# Shaping a minibinder for a PcfJ-like protein

The target is a PcfJ-like protein from Flavobacterium, possibly a single domain of it. Its site combines a helical surface of hydrophobic and acidic side chains, a central loop, and a pocket between that loop and nearby strands.

Target sequence: MRHEILKEQQLYTKQKKPFFGLSFSNENLTISLLENVQEFMEEGDTLNHCIFTNEYFKRKDSLIFSARIDNIPIETIEVSLSKMKIVQCRGLKNKNSKHHKMILNLMQKNLYQVCSRMKKNKNETV

The starting design, a 73-residue minibinder: MSDNDFGNPPIMELHDILRTVRRNLGQFRSVRDLRRYFRRLEREHPEFAEALRRHFLFYRDAYRQEFGDDDDD

Predicted starting complex, target first:
């Protein structure tokens, strides 16, 4: 029996593998790319928002990061690949946490790494 | 309006239903029991029936991973 999560994971990996491993830290704050579909499910459950239910793992233009403090999800971040900018950063029930500004600053500071992964991917031979 | 993309109101109702399922996965006796519950949800929420059918597959896989139901066909 084929697992549906495995099927979706294969599609997600095909689309987003150039960005796998992206992680940015400052003190006890870590921003990490969601690398598997199960993490989308867990993120939406923990923060009570629709990152999984709206199937963000299927969106080609969206990179989704989890901002965690001491390994606890605090906010979810959406970066637009076509615009190379942060388009959403929300915590519990779609509200901003007290760490919102710090999270935005760390993500903004590291957008160049996302851009670098896009350029490297485009320059590779087929 | 753009600030609510992760949780627009119609999808938040579906999200709440599915979150309840996720948090109670251990109360289902089998994948078949989980499927029966999803079929009931589809009848009770016809506006979400297609989305519930799609999402069932993810919750079935989560159930198998956590509770090891090998009897599924």
């Amino acid at each position: 029996m084929r697992h549906e999560i495995l099927k979706e994971q294969q599609l997600y990996t095909k689309q987003k593998k150039p960005f796998f491993g992206l992680s940015f830290s400052n003190e006890n704050l870590t921003i990490s790319l969601l690398e598997n579909v199960q993490e989308f499910m867990e993120e939406g459950d923990t923060l009570n928002h629709c990152i999984f239910t709206n199937e963000y793992f299927k969106r080609k233009d969206s990179l989704i990061f989890s901002a965690r403090i001491d390994n606890i999800p605090i906010e979810t971040i959406e970066v637009s690949l076509s615009k190379m900018k942060i388009v959403q950063c929300r915590g519990l029930k779609n509200k901003n946490s007290k760490h919102h500004k710090m999270i935005l600053n760390l993500m903004q500071k590291n957008l160049y790494q996302v851009c670098s992964r896009m350029k490297k991917n485009k320059n590779e031979t087929v | 309006m753009s600030d609510n993309d992760f949780g627009n109101p119609p999808i938040m109702e579906l999200h709440d239903i599915l979150r309840t399922v996720r948090r109670n996965l251990g109360q289902f006796r089998s994948v078949r029991d989980l499927r029966r519950y999803f079929r009931r949800l589809e009848r009770e929420h016809p506006e979400f029936a297609e989305a519930l059918r799609r999402h069932f597959l993810f919750y079935r896989d989560a159930y198998r991973q956590e509770f090891g139901d090998d009897d599924d066909d």

The binder's N-terminal loop sets F6 into the pocket. Helix 1 runs along target D45 and the central loop, N48 to E55, while helix 3 covers the patch around target I5, M41 and F52. Every structure and every verdict on binding here comes from computation, with nothing measured. Each mutant is made from, and compared with, the best design so far, called the current lead.

## Helix 3 and the hydrophobic patch

What happens when helix 3 takes both L57->E and F58->L? The mutant is a poorer predicted binder than the start. Originally, binder L57 rests against target E4, and binder F58 nestles among target E4, I5, E8, V37, F52 and F57. The mutant cannot be placed reliably, so its contacts are unknown. A glutamate beside target E4 may be repelled, but neither change can be blamed alone.

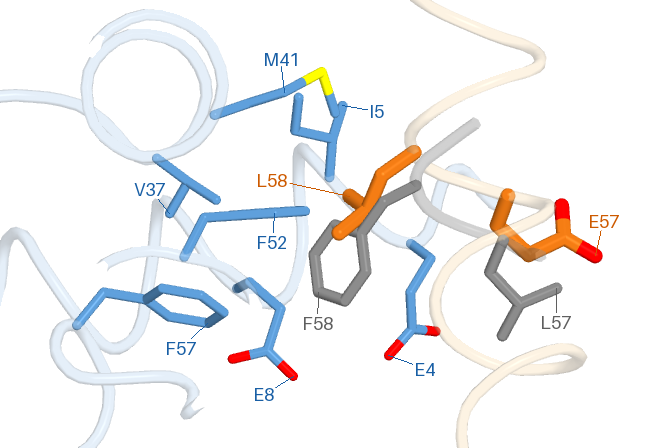
L57->E and F58->L near target E4, I5, F52 and F57, with old side chains gray, new ones orange and target residues blue. Here and below, any dashes link polar atoms that lie close in one sampled model; some don't hold up in repeat predictions, and the text doesn't count them.

And if the same positions become polar but uncharged, with L57->S and F58->N? This pair is predicted to diminish binding too, and again no dependable complex emerges. Serine and asparagine plausibly make poor cover for a largely greasy patch, since burying polar groups without partners is costly. The start remains the current lead.

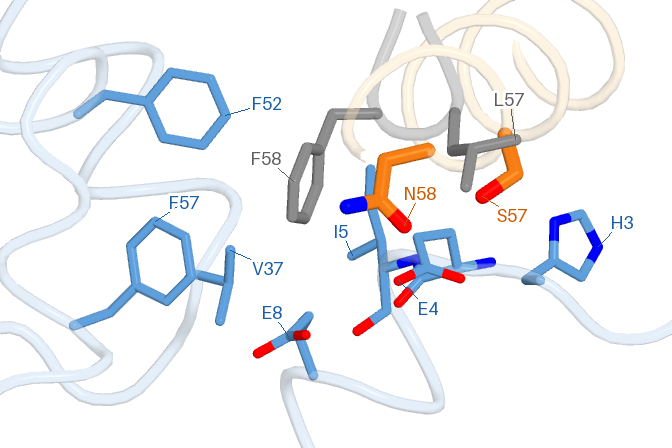
L57->S and F58->N, laid onto the earlier design's pose, near target E4, I5 and F52.

## The N-terminal loop and the helix faces

How does the design respond to D5->S in the loop and R22->Y in helix 1? It is more likely to bind, by the model, and becomes the current lead. Binder position 5 trades backbone hydrogen bonds with target N54 and Y56 for bonding to Q88 and contact with N94. Its neighbors adjust: the backbone of binder N4 reaches target R90, and that of binder F6 leaves target C50 for N54 and N94. Binder Y22 keeps the arginine's contact with target M41, adds D45 and hydrogen-bonds to E42. Either the reseated loop or the broad ring could be responsible.

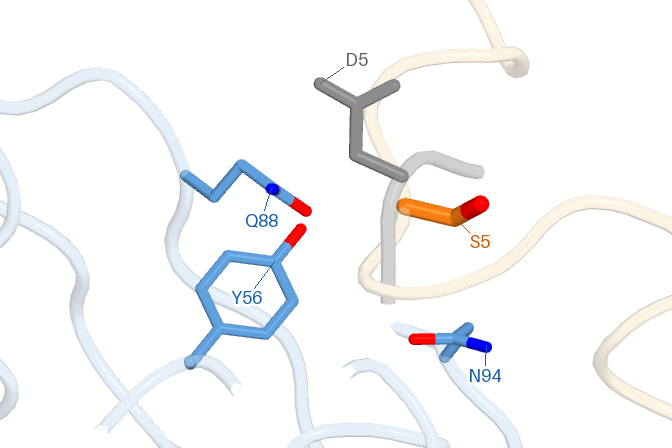
D5->S beside target Y56, Q88 and N94.

What about R19->A in helix 1 with Y59->F in helix 3? The combination is computed to be strongly unfavorable. In the current lead, binder R19 forms a salt bridge with target D45 and bonds to its backbone, while binder Y59 lies against target M41 and F52. Alanine cannot make those side-chain bonds and phenylalanine lacks the hydroxyl, but the mutant's placement is uncertain and the two losses cannot be separated.

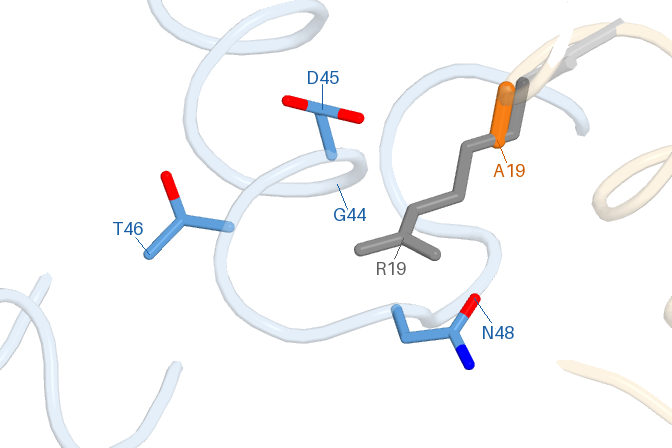
R19->A facing target D45 and N48.

Suppose S5->D restores the loop's aspartate while E66->L alters helix 3: which way does the prediction move? Toward diminished binding. Binder position 66 has no lasting target contact in either form. The loop largely reverts, with binder N4 releasing target R90 and binder F6 returning from target N54 and N94 to C50. This suggests that serine contributes to the earlier gain, though an indirect effect of the leucine remains possible.

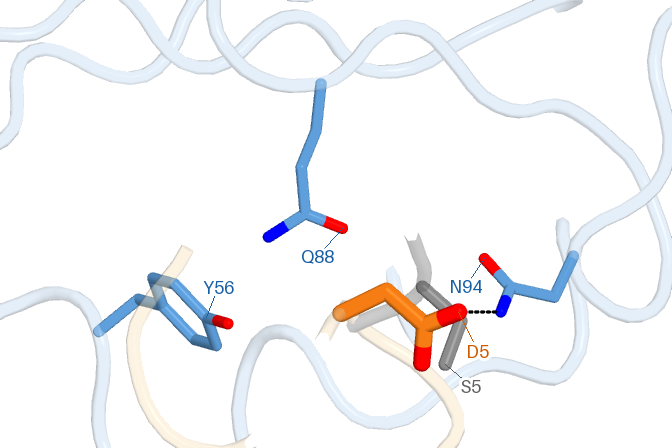
S5->D beside target Y56, Q88 and N94.

How does helix 1 take L14->Y together with R23->T? The result is a far poorer predicted binder. The tyrosine touches target T53, as the leucine does, but the threonine only grazes target D45, giving up the arginine's salt bridge. Binder H55 also shifts its hydrogen bond from the backbone of target T53 to E55. The lost charge pair, crowding near T53, or both may be at work.

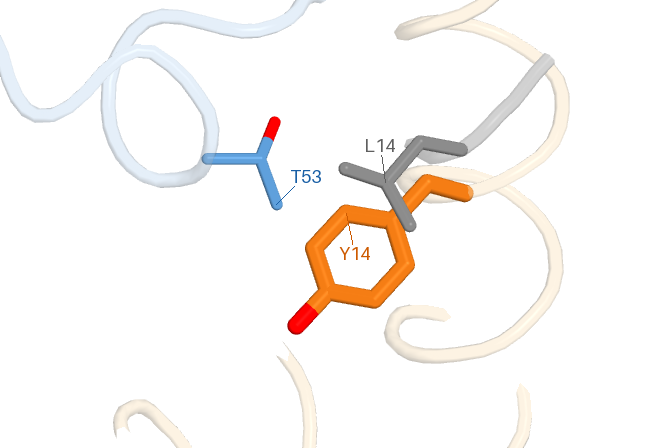
L14->Y next to target T53.

What do two prolines do, F6->P in the loop and D61->P in helix 3? They leave the mutant much less likely to bind, by the model, with no trustworthy pose. Binder F6 normally sits among target H49, C50, I51, Y56, T76, Q88 and R90, and binder D61 bonds to the backbone of target E4 and I5. Proline offers no aromatic ring, carboxylate or backbone NH, and it distorts helices, so either site could suffer.

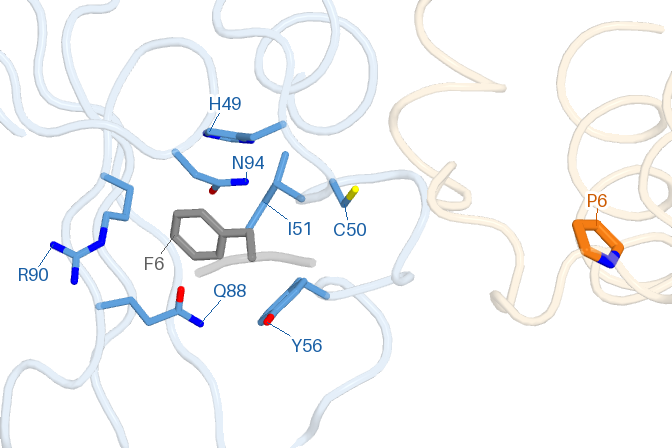
F6->P, laid onto the earlier design's pose, among target H49, Y56, Q88 and R90.

Where do D3->P in the loop and D16->Q in helix 1 leave us? With a better predicted binder, and both changes are carried forward. Binder position 3 makes no persistent contact either way. At position 16, the aspartate only brushes target N48, whereas the longer glutamine hydrogen-bonds to it. That is an appealing explanation, although proline may also stiffen the loop. Meanwhile, binder F58 swaps target E4 for M41, and binder D61 loses its bonds to the target backbone.

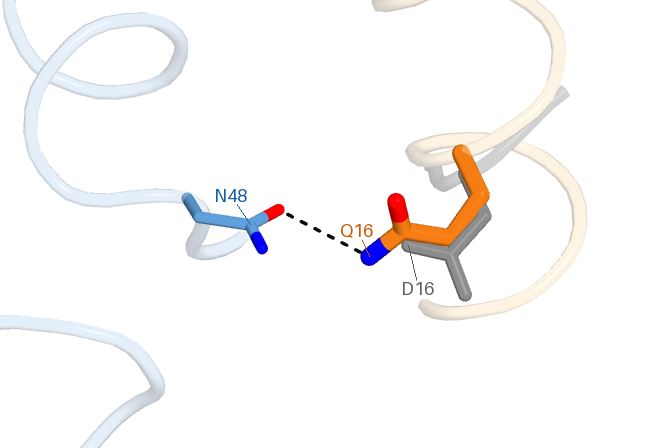
D16->Q beside target N48.

What does R19->Q do on its own in helix 1? Predicted binding stays about level, and the current lead keeps its arginine. Glutamine forfeits the salt bridge but hydrogen-bonds to both the side chain and backbone of target D45, and binder R23 picks up a bond to that backbone too. Hydrogen bonding apparently can stand in for charge here.

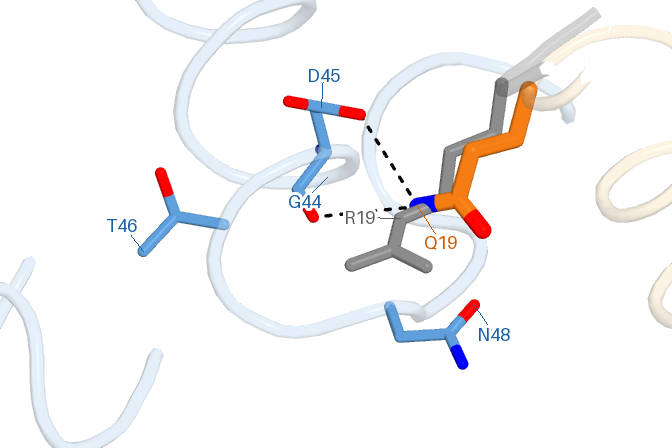
R19->Q facing target D45 and N48.

## Around target M41 and the central loop

How does helix 3 fare with Y59->M and A62->F? The pair is predicted to diminish binding sharply. The tyrosine that covers target M41 and F52 is gone, and an alanine just within reach of M41 becomes a bulky ring. Lost packing and overcrowding are both reasonable guesses, but there is no reliable complex to decide between them.

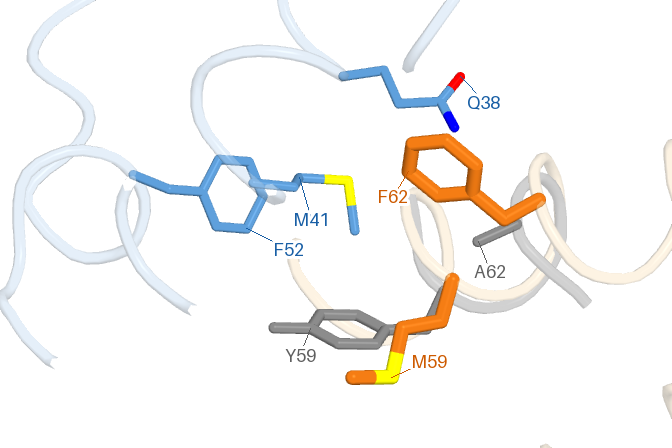
Y59->M and A62->F, laid onto the earlier design's pose, near target Q38, M41 and F52.

What follows from F58->V alone in the same helix? The mutant is about as likely to bind as before, by the model, and the phenylalanine stays. Valine loses target E8, V37 and F57 but holds I5, M41 and F52, while binder A62 settles against M41. A smaller hydrophobic group seems sufficient, which hints that losing binder L57 may matter in the first two mutants.

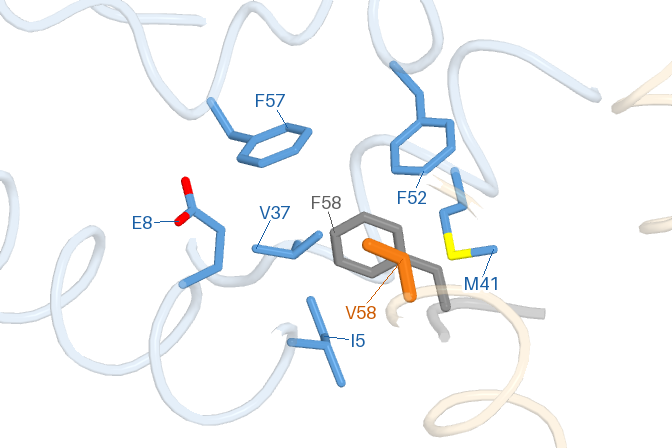
F58->V among target I5, V37, M41 and F52.

And H15->L, in helix 1? This change is computed to be highly unfavorable. Histidine hydrogen-bonds to target N48, T53 and the backbone of H49. Leucine still touches N48, H49 and C50 but makes none of those bonds, and binder M12 loses contact with target C50. This stretch of the central loop appears to need a polar partner as well as a snug fit.

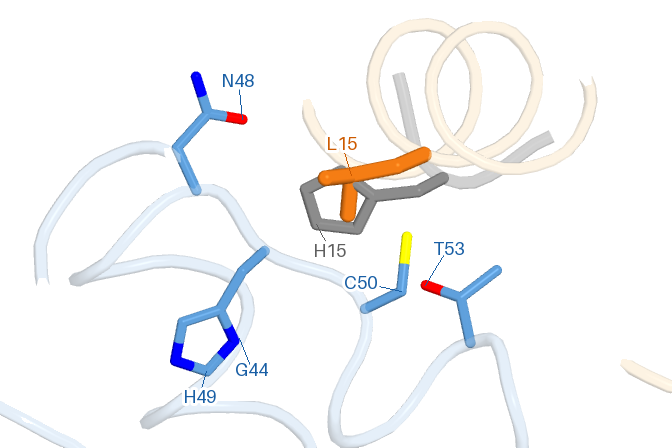
H15->L against target N48, H49, C50 and T53.

What does the same swap do in helix 3, as H55->L? It gives a much poorer predicted binder. In the current lead, binder H55 lies against target F52 and E55; with leucine, the model finds no convincing arrangement. A flat, polar ring may suit this border between aromatic and charged surface better than a branched hydrocarbon does.

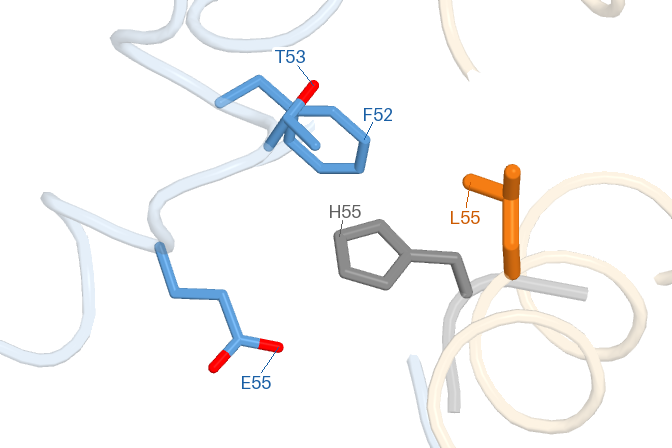
H55->L, laid onto the earlier design's pose, near target F52, T53 and E55.

## The pocket rim and neighboring helix contacts

What if the binder's loop gains a side chain through G7->L? The mutant is less likely to bind, by the model. Glycine only skims target C50 and N54, while leucine leans on N94. With that new contact, the backbones of binder N4, S5 and F6 lose their bonds to target R90, Q88 and N54, respectively, and other bonds form. Glycine's flexibility probably allows the loop a more suitable shape.

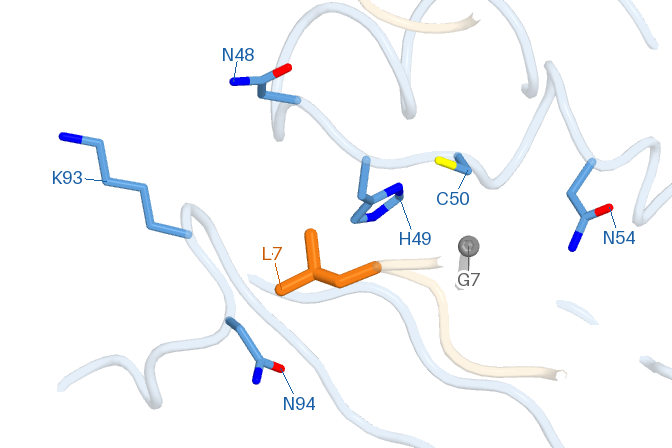
G7->L near target C50, N54 and N94.

How about S5->T in the loop with M12->K in helix 1? Together they are computed to be unfavorable. Threonine preserves serine's contacts with target Q88 and N94, and lysine meets target C50 as methionine does. Apart from binder H55 drifting from target E55, little moves, so the contacts do not explain the result.

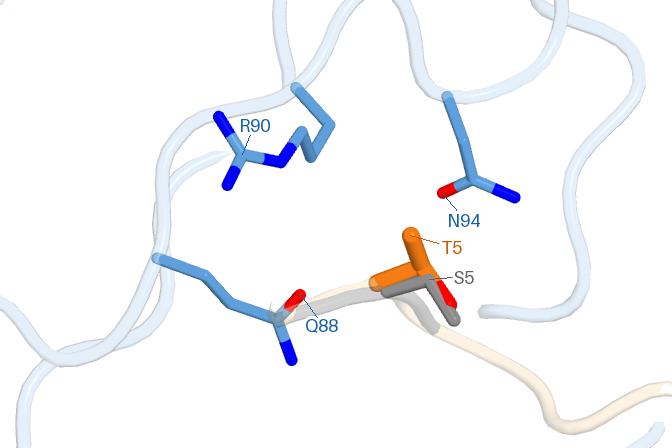
S5->T beside target Q88, R90 and N94.

What comes of A62->V in helix 3? It is predicted to boost binding, and the mutant becomes the current lead. Where alanine scarcely reaches target M41, valine sits against it, suggesting that a little extra hydrocarbon fills a gap. Distant adjustments may contribute: binder N4 gains contact with target Q88 and a bond to the backbone of V87, and binder F58 regains target E4.

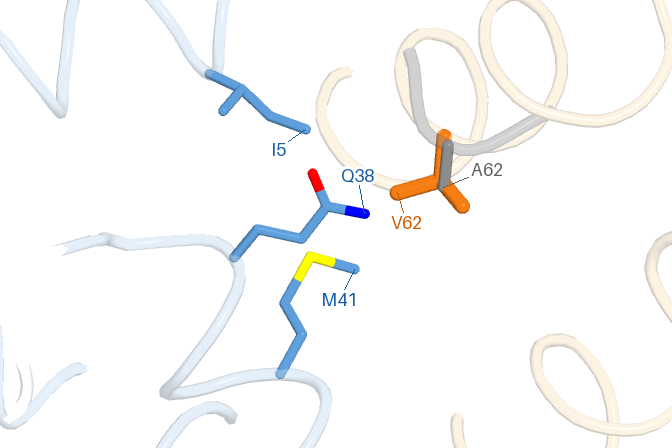
A62->V near target I5, Q38 and M41.

What happens with F6->R in the loop and H55->Q in helix 3? The mutant is far less likely to bind, by the model, and its position on the target is unresolved. Arginine would bring positive charge into the phenylalanine's pocket, next to target R90. Glutamine removes a ring that touches target F52 and bonds to the backbone of T53. Either change could account for the drop.

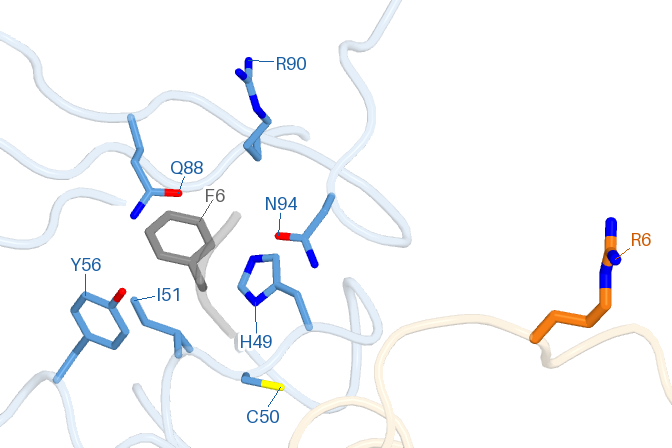
F6->R, laid onto the earlier design's pose, among target H49, Y56, Q88 and R90.

How does a different ring behave in helix 3, with H55->Y? It is predicted to diminish binding greatly. Tyrosine retains the contacts with target F52 and T53, including the backbone hydrogen bond, yet binder H15 loses its own bond to T53. The larger ring may disturb the neighboring histidine, so a change can look harmless locally and still carry a cost.

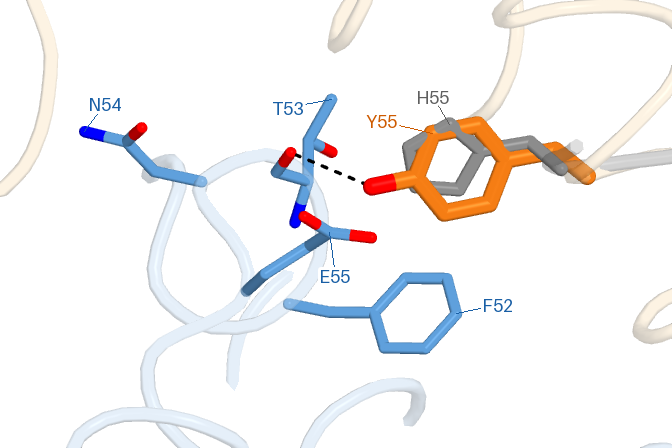
H55->Y beside target F52, T53, N54 and E55.

## The interface as a whole

The best design carries D3->P, D5->S, D16->Q, R22->Y and A62->V. It is a far better predicted binder than the start, and its interface is modelled with confidence.

Final sequence: MSPNSFGNPPIMELHQILRTVYRNLGQFRSVRDLRRYFRRLEREHPEFAEALRRHFLFYRDVYRQEFGDDDDD

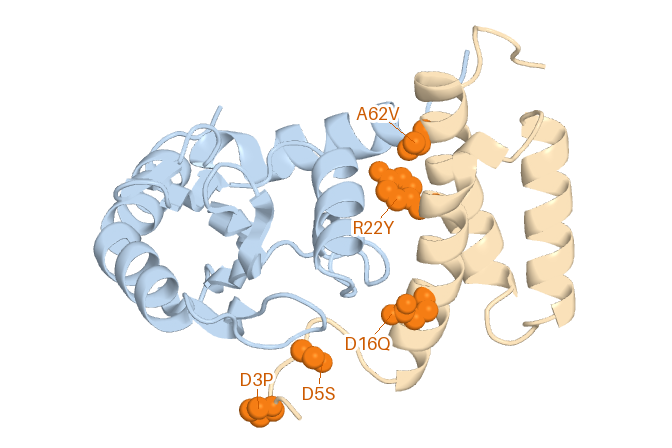
The final complex, with the target pale blue, the binder pale orange and side chains that differ from the start as orange spheres.

So what does this target want? At the pocket, the predictions favor binder F6 in a loop whose backbone can bond to target N54, Q88, R90 and N94, with serine at position 5 and glycine at 7. Along the central loop, they favor histidine at binder positions 15 and 55, the clearest preferences shown by single changes.

Near target D45 and N48, the favored designs offer long hydrogen-bonding side chains: binder Q16, R23, and arginine or glutamine at 19. Over the hydrophobic patch and its edges, they carry binder Y22, L57 and Y59, phenylalanine or valine at 58, and valine at 62. Support for positions 5, 6, 16, 22, 23, 57 and 59 comes only from paired changes and is less certain.

The predictions argue against leucine in place of either histidine or of binder G7, and against tyrosine at 55. More tentatively, they discourage proline or arginine at 6, polar replacements at 57 and 58, and a bulky ring at 62.